Substitutions in a nanobody against a DUF2087 domain-containing protein

Target sequence: MTLDFDRDRETVFEKHRRNDSMPGNSALKLLVLEELLDREFEVGEVYENDEFTRRIGEHFAEPIHLRRELVNFGYARYDNRENEYEVRTLELSEADVRANSHLERHAKDLGVLE

Starting nanobody, numbered sequentially along the chain: QVQLQESGGGLVQAGGSLRLSCAASGSTSGIISMGWYRQAPGKQRELVAVIIVDETFYADSVKGRFTISRDNAKNTVYLQMDSLRPEDTAVYYCNAGALLFSAKSYWGQGTQVTVSS

Every structure and binding outcome here comes from computation, not measurement.

1. Problem: Binder S29, in CDR1, only grazes target L110 and G111. Can S29R be regarded as beneficial for engagement of the target? Solution: No, it is predicted to be inconsequential. The arginine meets target G111 and forms a salt bridge with E114, but an ion pair at the probably mobile end of a chain may be worth little. The starting design remains the template, the best design so far.

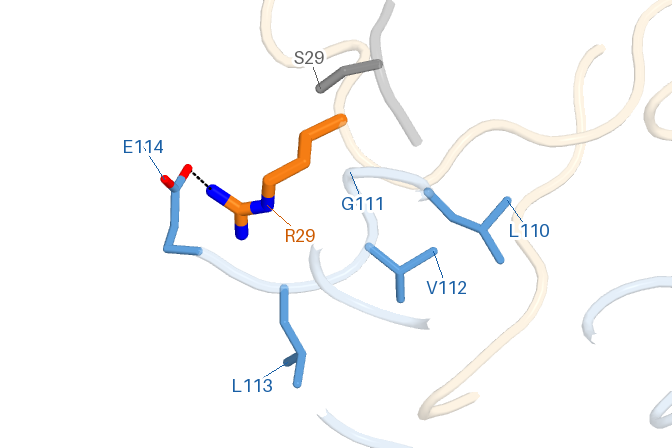
S29R beside target L110, G111 and E114, with the old side chain gray, the new one orange and target residues blue. Each close-up shows one of several predicted models, with close polar atoms joined by dashes; the description keeps to bonds found in a majority of the models.

2. Problem: Binder S29 skims target L110 and G111, binder I32 rests on L110, and binder E55 lies against L28, forming a salt bridge with K15 and a hydrogen bond with H16. Do S29N, I32W and E55Q leave the target bound more firmly than the template does? Solution: No, far less firmly in the prediction, with no reliable binding arrangement. Losing the charge at 55 or crowding position 32 could be responsible. The template stays.

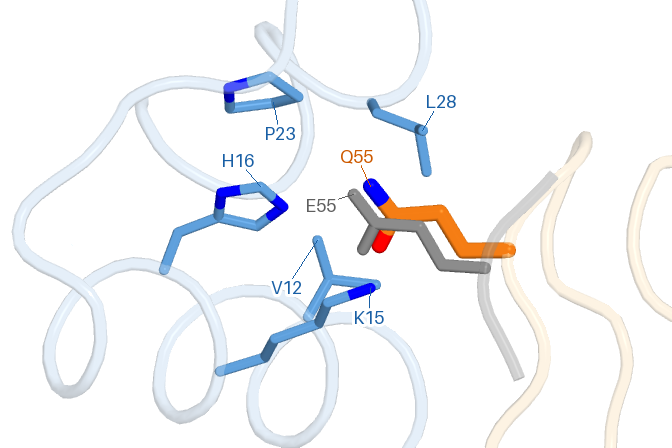
E55Q near target K15, H16 and L28.

3. Problem: Binder I52 contacts target D8, T11 and V12, while in CDR3, L99 contacts target A27 and L31, and L100 contacts V112. Do I52R, L99G and L100M make the association less stable? Solution: Yes, it is predicted to become far less stable, and the binder cannot be placed with confidence. Arginine may fit poorly beside target V12, and glycine may loosen CDR3, but their effects cannot be separated. None is kept.

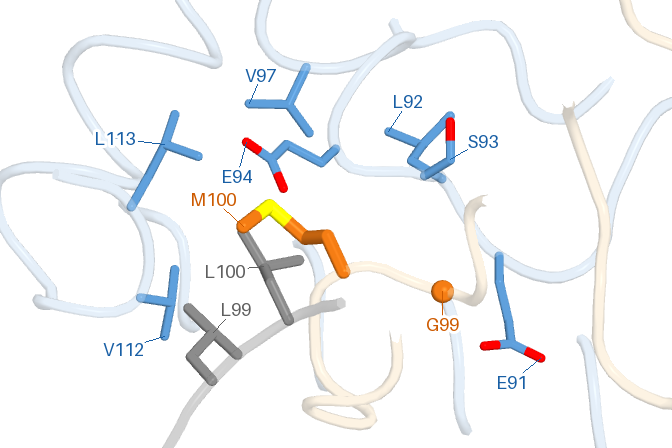
L100M and L99G with target S93, E94, V97 and V112.

4. Problem: Binder S33 hydrogen-bonds to target D8, and binder F101 lies across target S93, E94, V97, V112 and L113. Is binding stronger or weaker with S33Y and F101T? Solution: Far weaker, as modelled, with no dependable pose. Tyrosine may be too large for the serine's place, although the loss of the ring at 101 could also contribute. The template is unchanged.

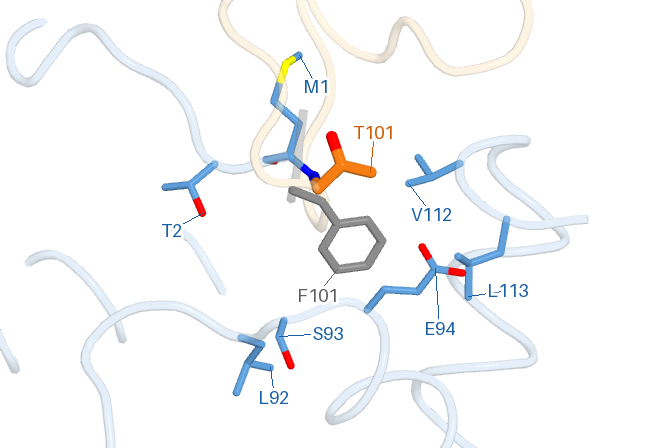
F101T near target S93, E94, V112 and L113.

5. Problem: Binder F57, in CDR2, covers T11, V12 and K15 on a target helix. Does F57V weaken the interaction? Solution: Yes, the predicted interaction weakens greatly, and no convincing complex emerges. This lone substitution shows that position 57 matters. Valine is also hydrophobic, but is probably too short to cover the helix face as the ring does. F57 stays.

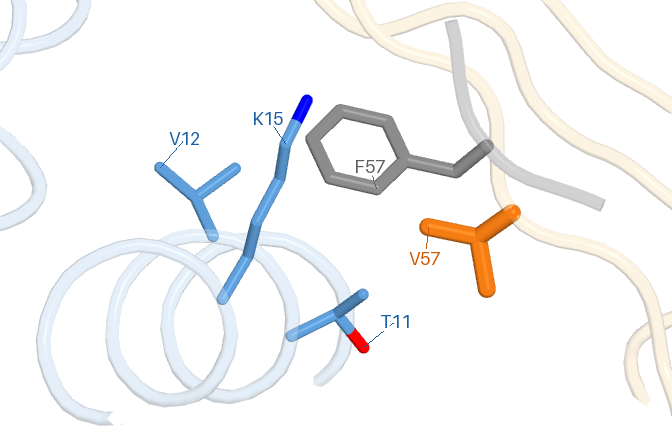
F57V beside target T11, V12 and K15.

6. Problem: Binder F101 touches target S93, E94, V97, V112 and L113. Can F101D be regarded as beneficial for engagement? Solution: No, it is computed to be inconsequential. The aspartate makes no lasting contact, and binder I52 leaves target T11. However, binder I32 gains target F5 and L31, and binder L100 gains V97, which may compensate. A residue with broad contacts can evidently be replaceable. The template keeps F101.

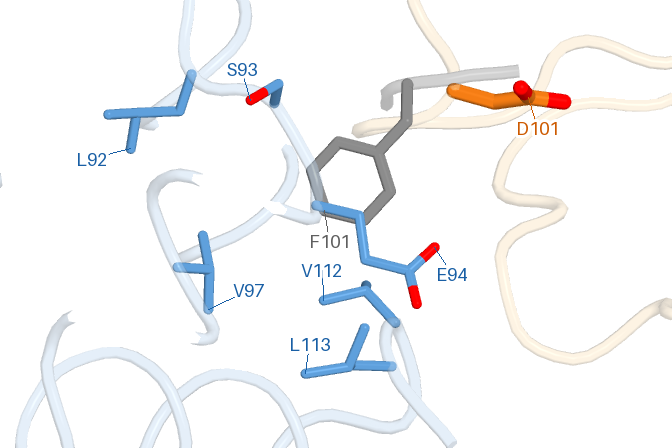
F101D near target S93, E94, V97, V112 and L113.

7. Problem: Binder G30 shares a backbone hydrogen bond with target L110, and binder L99 touches target A27 and L31. Do G30V and L99S leave the target bound more firmly? Solution: No, about as firmly, by prediction. The valine rests against target G111 and V112, while the serine only brushes F5 and V112. Binder L100 takes over target A27 and L31, perhaps making up for the missing leucine. Neither substitution is retained.

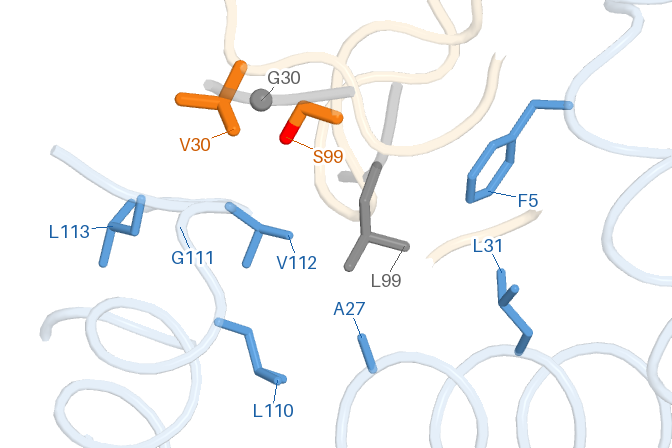
G30V and L99S with target F5, A27, L31, G111 and V112.

8. Problem: Binder S33 hydrogen-bonds to target D8, and binder L99 sits against target A27 and L31. Do S33N and L99Q make the association less stable? Solution: Yes, the modelled association becomes less stable. Asparagine keeps the D8 bond, and glutamine meets target F5. Binder G30 gains a backbone bond to target G111 and binder L100 reaches A27, but binder E55 loses its packing against target K15, and F101 leaves S93. The polar amides may sit awkwardly near this hydrophobic surface. The template stands.

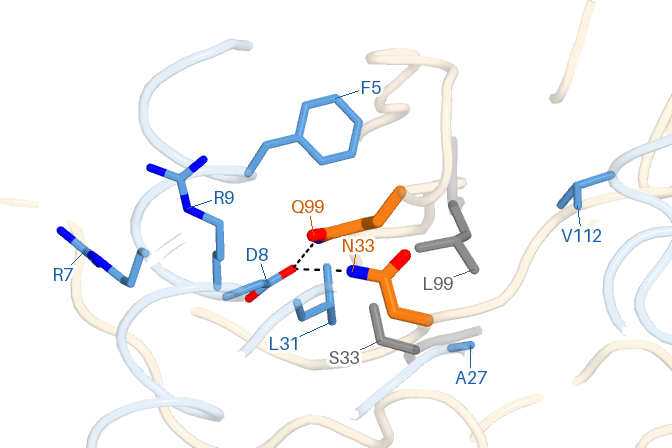
L99Q and S33N with target F5, D8, A27 and L31.

9. Problem: Binder G30 bonds to the backbone of target L110, and binder I52 touches target D8, T11 and V12. Is binding stronger or weaker with G30F and I52F? Solution: Weaker, in the prediction. The binder adopts a different pose, with F30 against target S26, A27, L30, H106 and L110, and F52 against M1, L3 and D8. One or both rings may be too bulky for the original fit. Both are dropped.

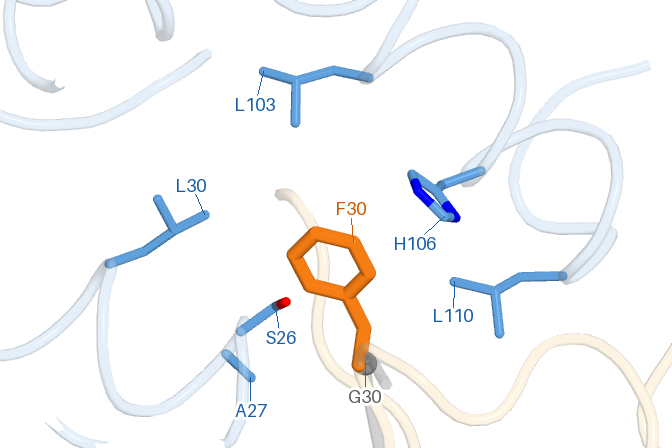
G30F with target S26, A27, L30, H106 and L110, the old binder laid onto the new pose.

10. Problem: Binder L99 contacts target A27 and L31. Does L99P weaken the interaction? Solution: No, the predicted interaction tightens. Proline touches target F5 and L31, and binder L100 moves onto A27 and L31, while binder I52 loses target T11 and F101 loses L113. L100 makes the same move in variant 7 without a net gain, so proline probably adds something else, perhaps a stiffer CDR3 or a nonpolar contact that serine lacks. This variant becomes the template.

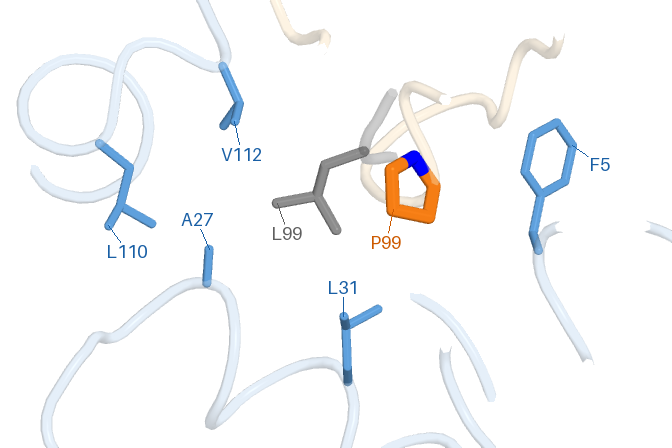
L99P with target F5, A27 and L31.

11. Problem: Binder E55 engages target K15, H16 and L28, while binder A98 grazes target F5 and S105 rests against it. Can E55A, A98G and S105D be regarded as beneficial? Solution: No, together they are predicted to be highly detrimental, leaving no trustworthy pose. As in variant 2, the charge that pairs with target K15 disappears, though a looser loop or an aspartate near target D4 might also hurt. The template is retained.

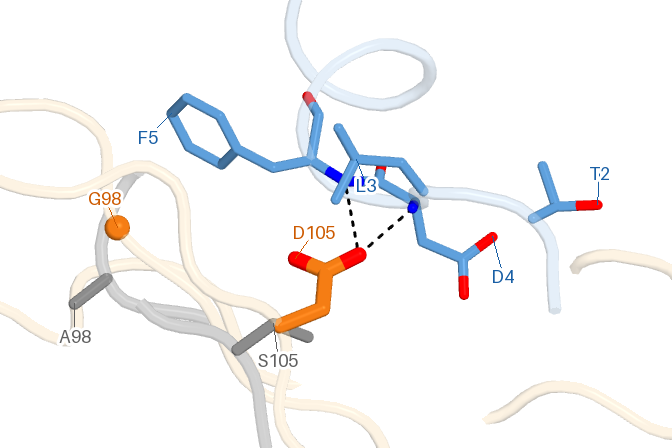
S105D and A98G near target L3, D4 and F5.

12. Problem: In the template, binder I52 touches target D8, V12 and L28, and binder S105 touches F5. Do I52T and S105A leave the target bound more firmly? Solution: No, far less firmly as computed, and the binder's placement becomes uncertain. Threonine may be too small and polar to fill the space by target V12 and L28, although S105A could share the blame. Neither is carried forward.

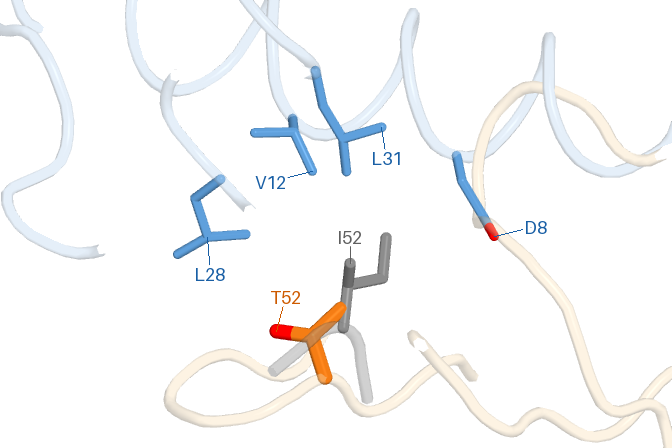
I52T with target D8, V12, L28 and L31, the variant laid onto the earlier design's pose.

13. Problem: Binder S29 grazes target G111, and binder L100 lies against target A27, L30 and L31. Do S29R and L100W make the association less stable? Solution: No, it is predicted to become more stable. Arginine touches target E114. Tryptophan keeps the leucine's partners, adds target V112 and hydrogen-bonds to E34, while binder I52 regains target T11 and F101 regains L113. A broad ring suits this hydrophobic patch and is the likelier contributor, since S29R alone changes little in variant 1, but L100W is not tested alone. Both enter the template.

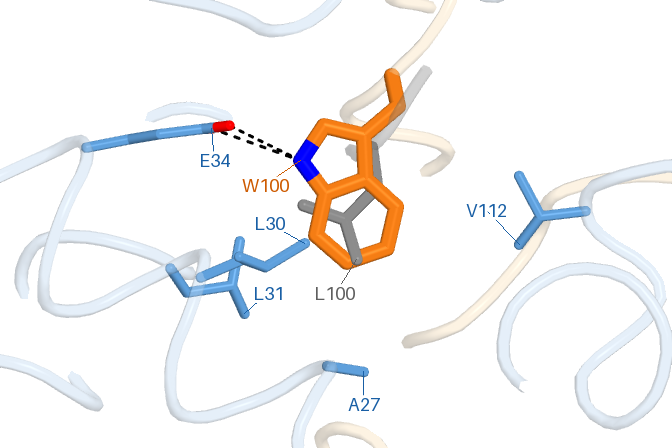
L100W with target A27, L30, L31, E34 and V112.

14. Problem: Binder G97, in CDR3, has no consistent contact with the target. Is binding stronger or weaker with G97K? Solution: Neither; predicted binding is about equal. Lysine reaches target D4, F5 and D8 and forms a salt bridge with D8, while binder I52 loses target T11. The charge suits this acidic stretch, but the cost of shedding water may cancel the benefit. The template keeps G97.

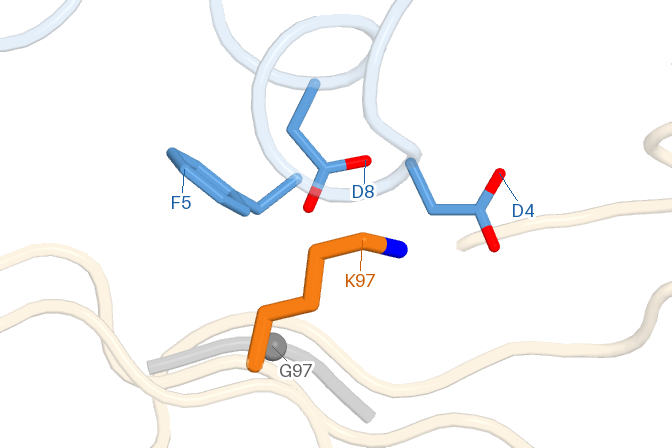
G97K with target D4, F5 and D8.

15. Problem: Binder G30 now shares a backbone hydrogen bond with target G111, while binder G97 and A98 make no lasting target contact. Do G30M, G97K and A98T weaken the interaction? Solution: No, the modelled interaction tightens, and the pose shifts. Methionine bonds backbone to backbone with target L110 and lies against G111 and V112. Lysine touches target D6 and pairs with D8, while threonine stays out of contact. Binder R29 trades target E114 for L110 and a hydrogen bond to the D109 backbone. Binder V53 gains target N25, I52 loses T11, and W100 loses L31. Since G97K alone changes little, the gain presumably needs M30, T98 or their combination with the lysine. All three join the template.

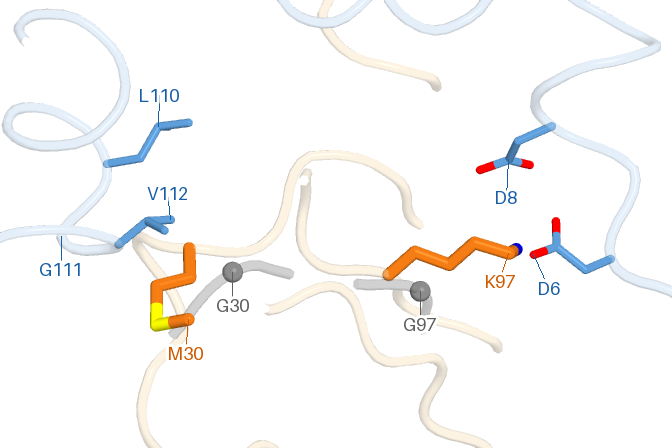
G30M and G97K with target D6, D8, L110, G111 and V112.

16. Problem: Binder F57 covers target T11, V12 and K15, and binder K97 touches target D6 and forms a salt bridge with D8. Can F57T and K97Y be regarded as beneficial? Solution: No, the pair is predicted to be highly detrimental. Threonine retains only target T11, and tyrosine meets F5 with no salt bridge. Binder S33 loses its bond to target D8. In the binder's framework, Y37 gains a hydrogen bond to target D8 and R45 a salt bridge with D4, evidently not enough to compensate. Variant 5 suggests that losing the ring at 57 explains much of the decline. The template stays.

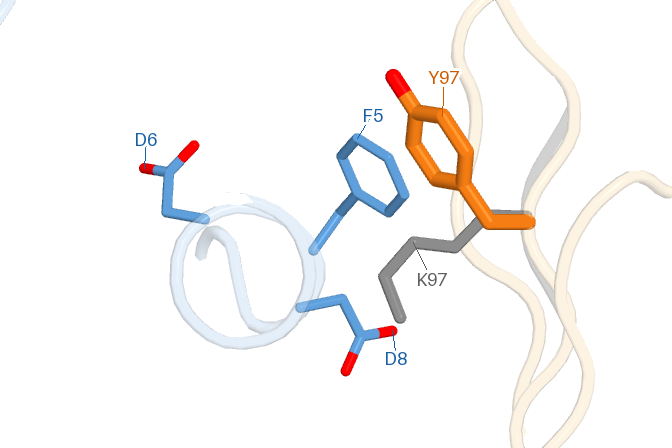
K97Y near target F5, D6 and D8.

17. Problem: Binder K104, in CDR3, makes no persistent target contact. Does K104D leave the target bound more firmly? Solution: No, less firmly, according to the prediction. Aspartate makes no lasting contact either, and binder W100 loses target S26. Direct contacts do not explain the result, though the reversed charge might disturb the loop or be repelled by the acidic target. K104 stays.

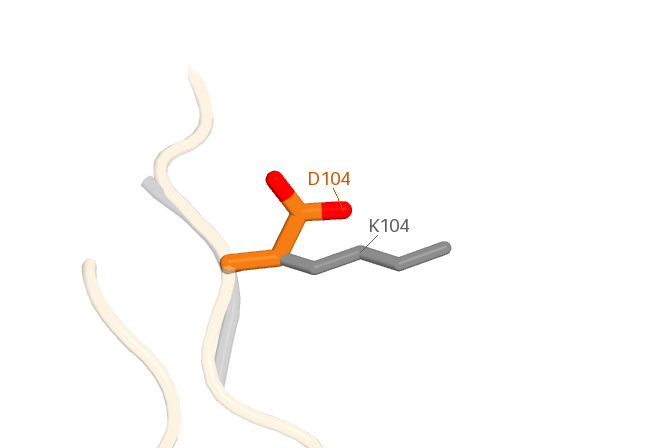
K104D, with no target residue close enough to be drawn.

The best design overall is variant 15, which carries S29R, G30M, G97K, A98T, L99P and L100W. It is predicted to bind far better than the starting nanobody, with a confidently modelled interface.

Final sequence: QVQLQESGGGLVQAGGSLRLSCAASGSTRMIISMGWYRQAPGKQRELVAVIIVDETFYADSVKGRFTISRDNAKNTVYLQMDSLRPEDTAVYYCNAKTPWFSAKSYWGQGTQVTVSS

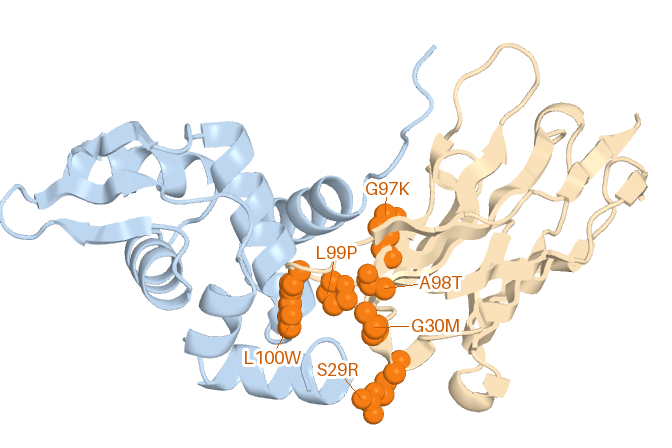
The whole final complex, with the target pale blue, the binder pale orange and the side chains that differ from the start as orange spheres.

What does this target want from a binder? In CDR2, the predictions favor an aromatic ring at 57 over target T11, V12 and K15, the clearest single requirement. They also appear to favor a medium-sized hydrophobic residue at 52 by target V12 and L28, and an acid at 55 for K15 and H16, although these positions change only alongside others.

In CDR3, they favor proline at 99 and, probably, a large aromatic at 100, whose tryptophan finally lies against target S26, A27, L30, H106, A107 and L110. Binder F101 has broad contacts but is replaceable in the starting design. In CDR1, binder R29 and M30 engage the target's D109 to V112 stretch, while binder S33 and CDR3's K97 meet target D8.

The predictions discourage shrinking position 57 or putting an acid at 104 and, more tentatively, neutralizing 55, replacing I52 or placing a bulky residue at 33. Adding a salt bridge at 29 or 97 is not enough by itself to improve predicted binding.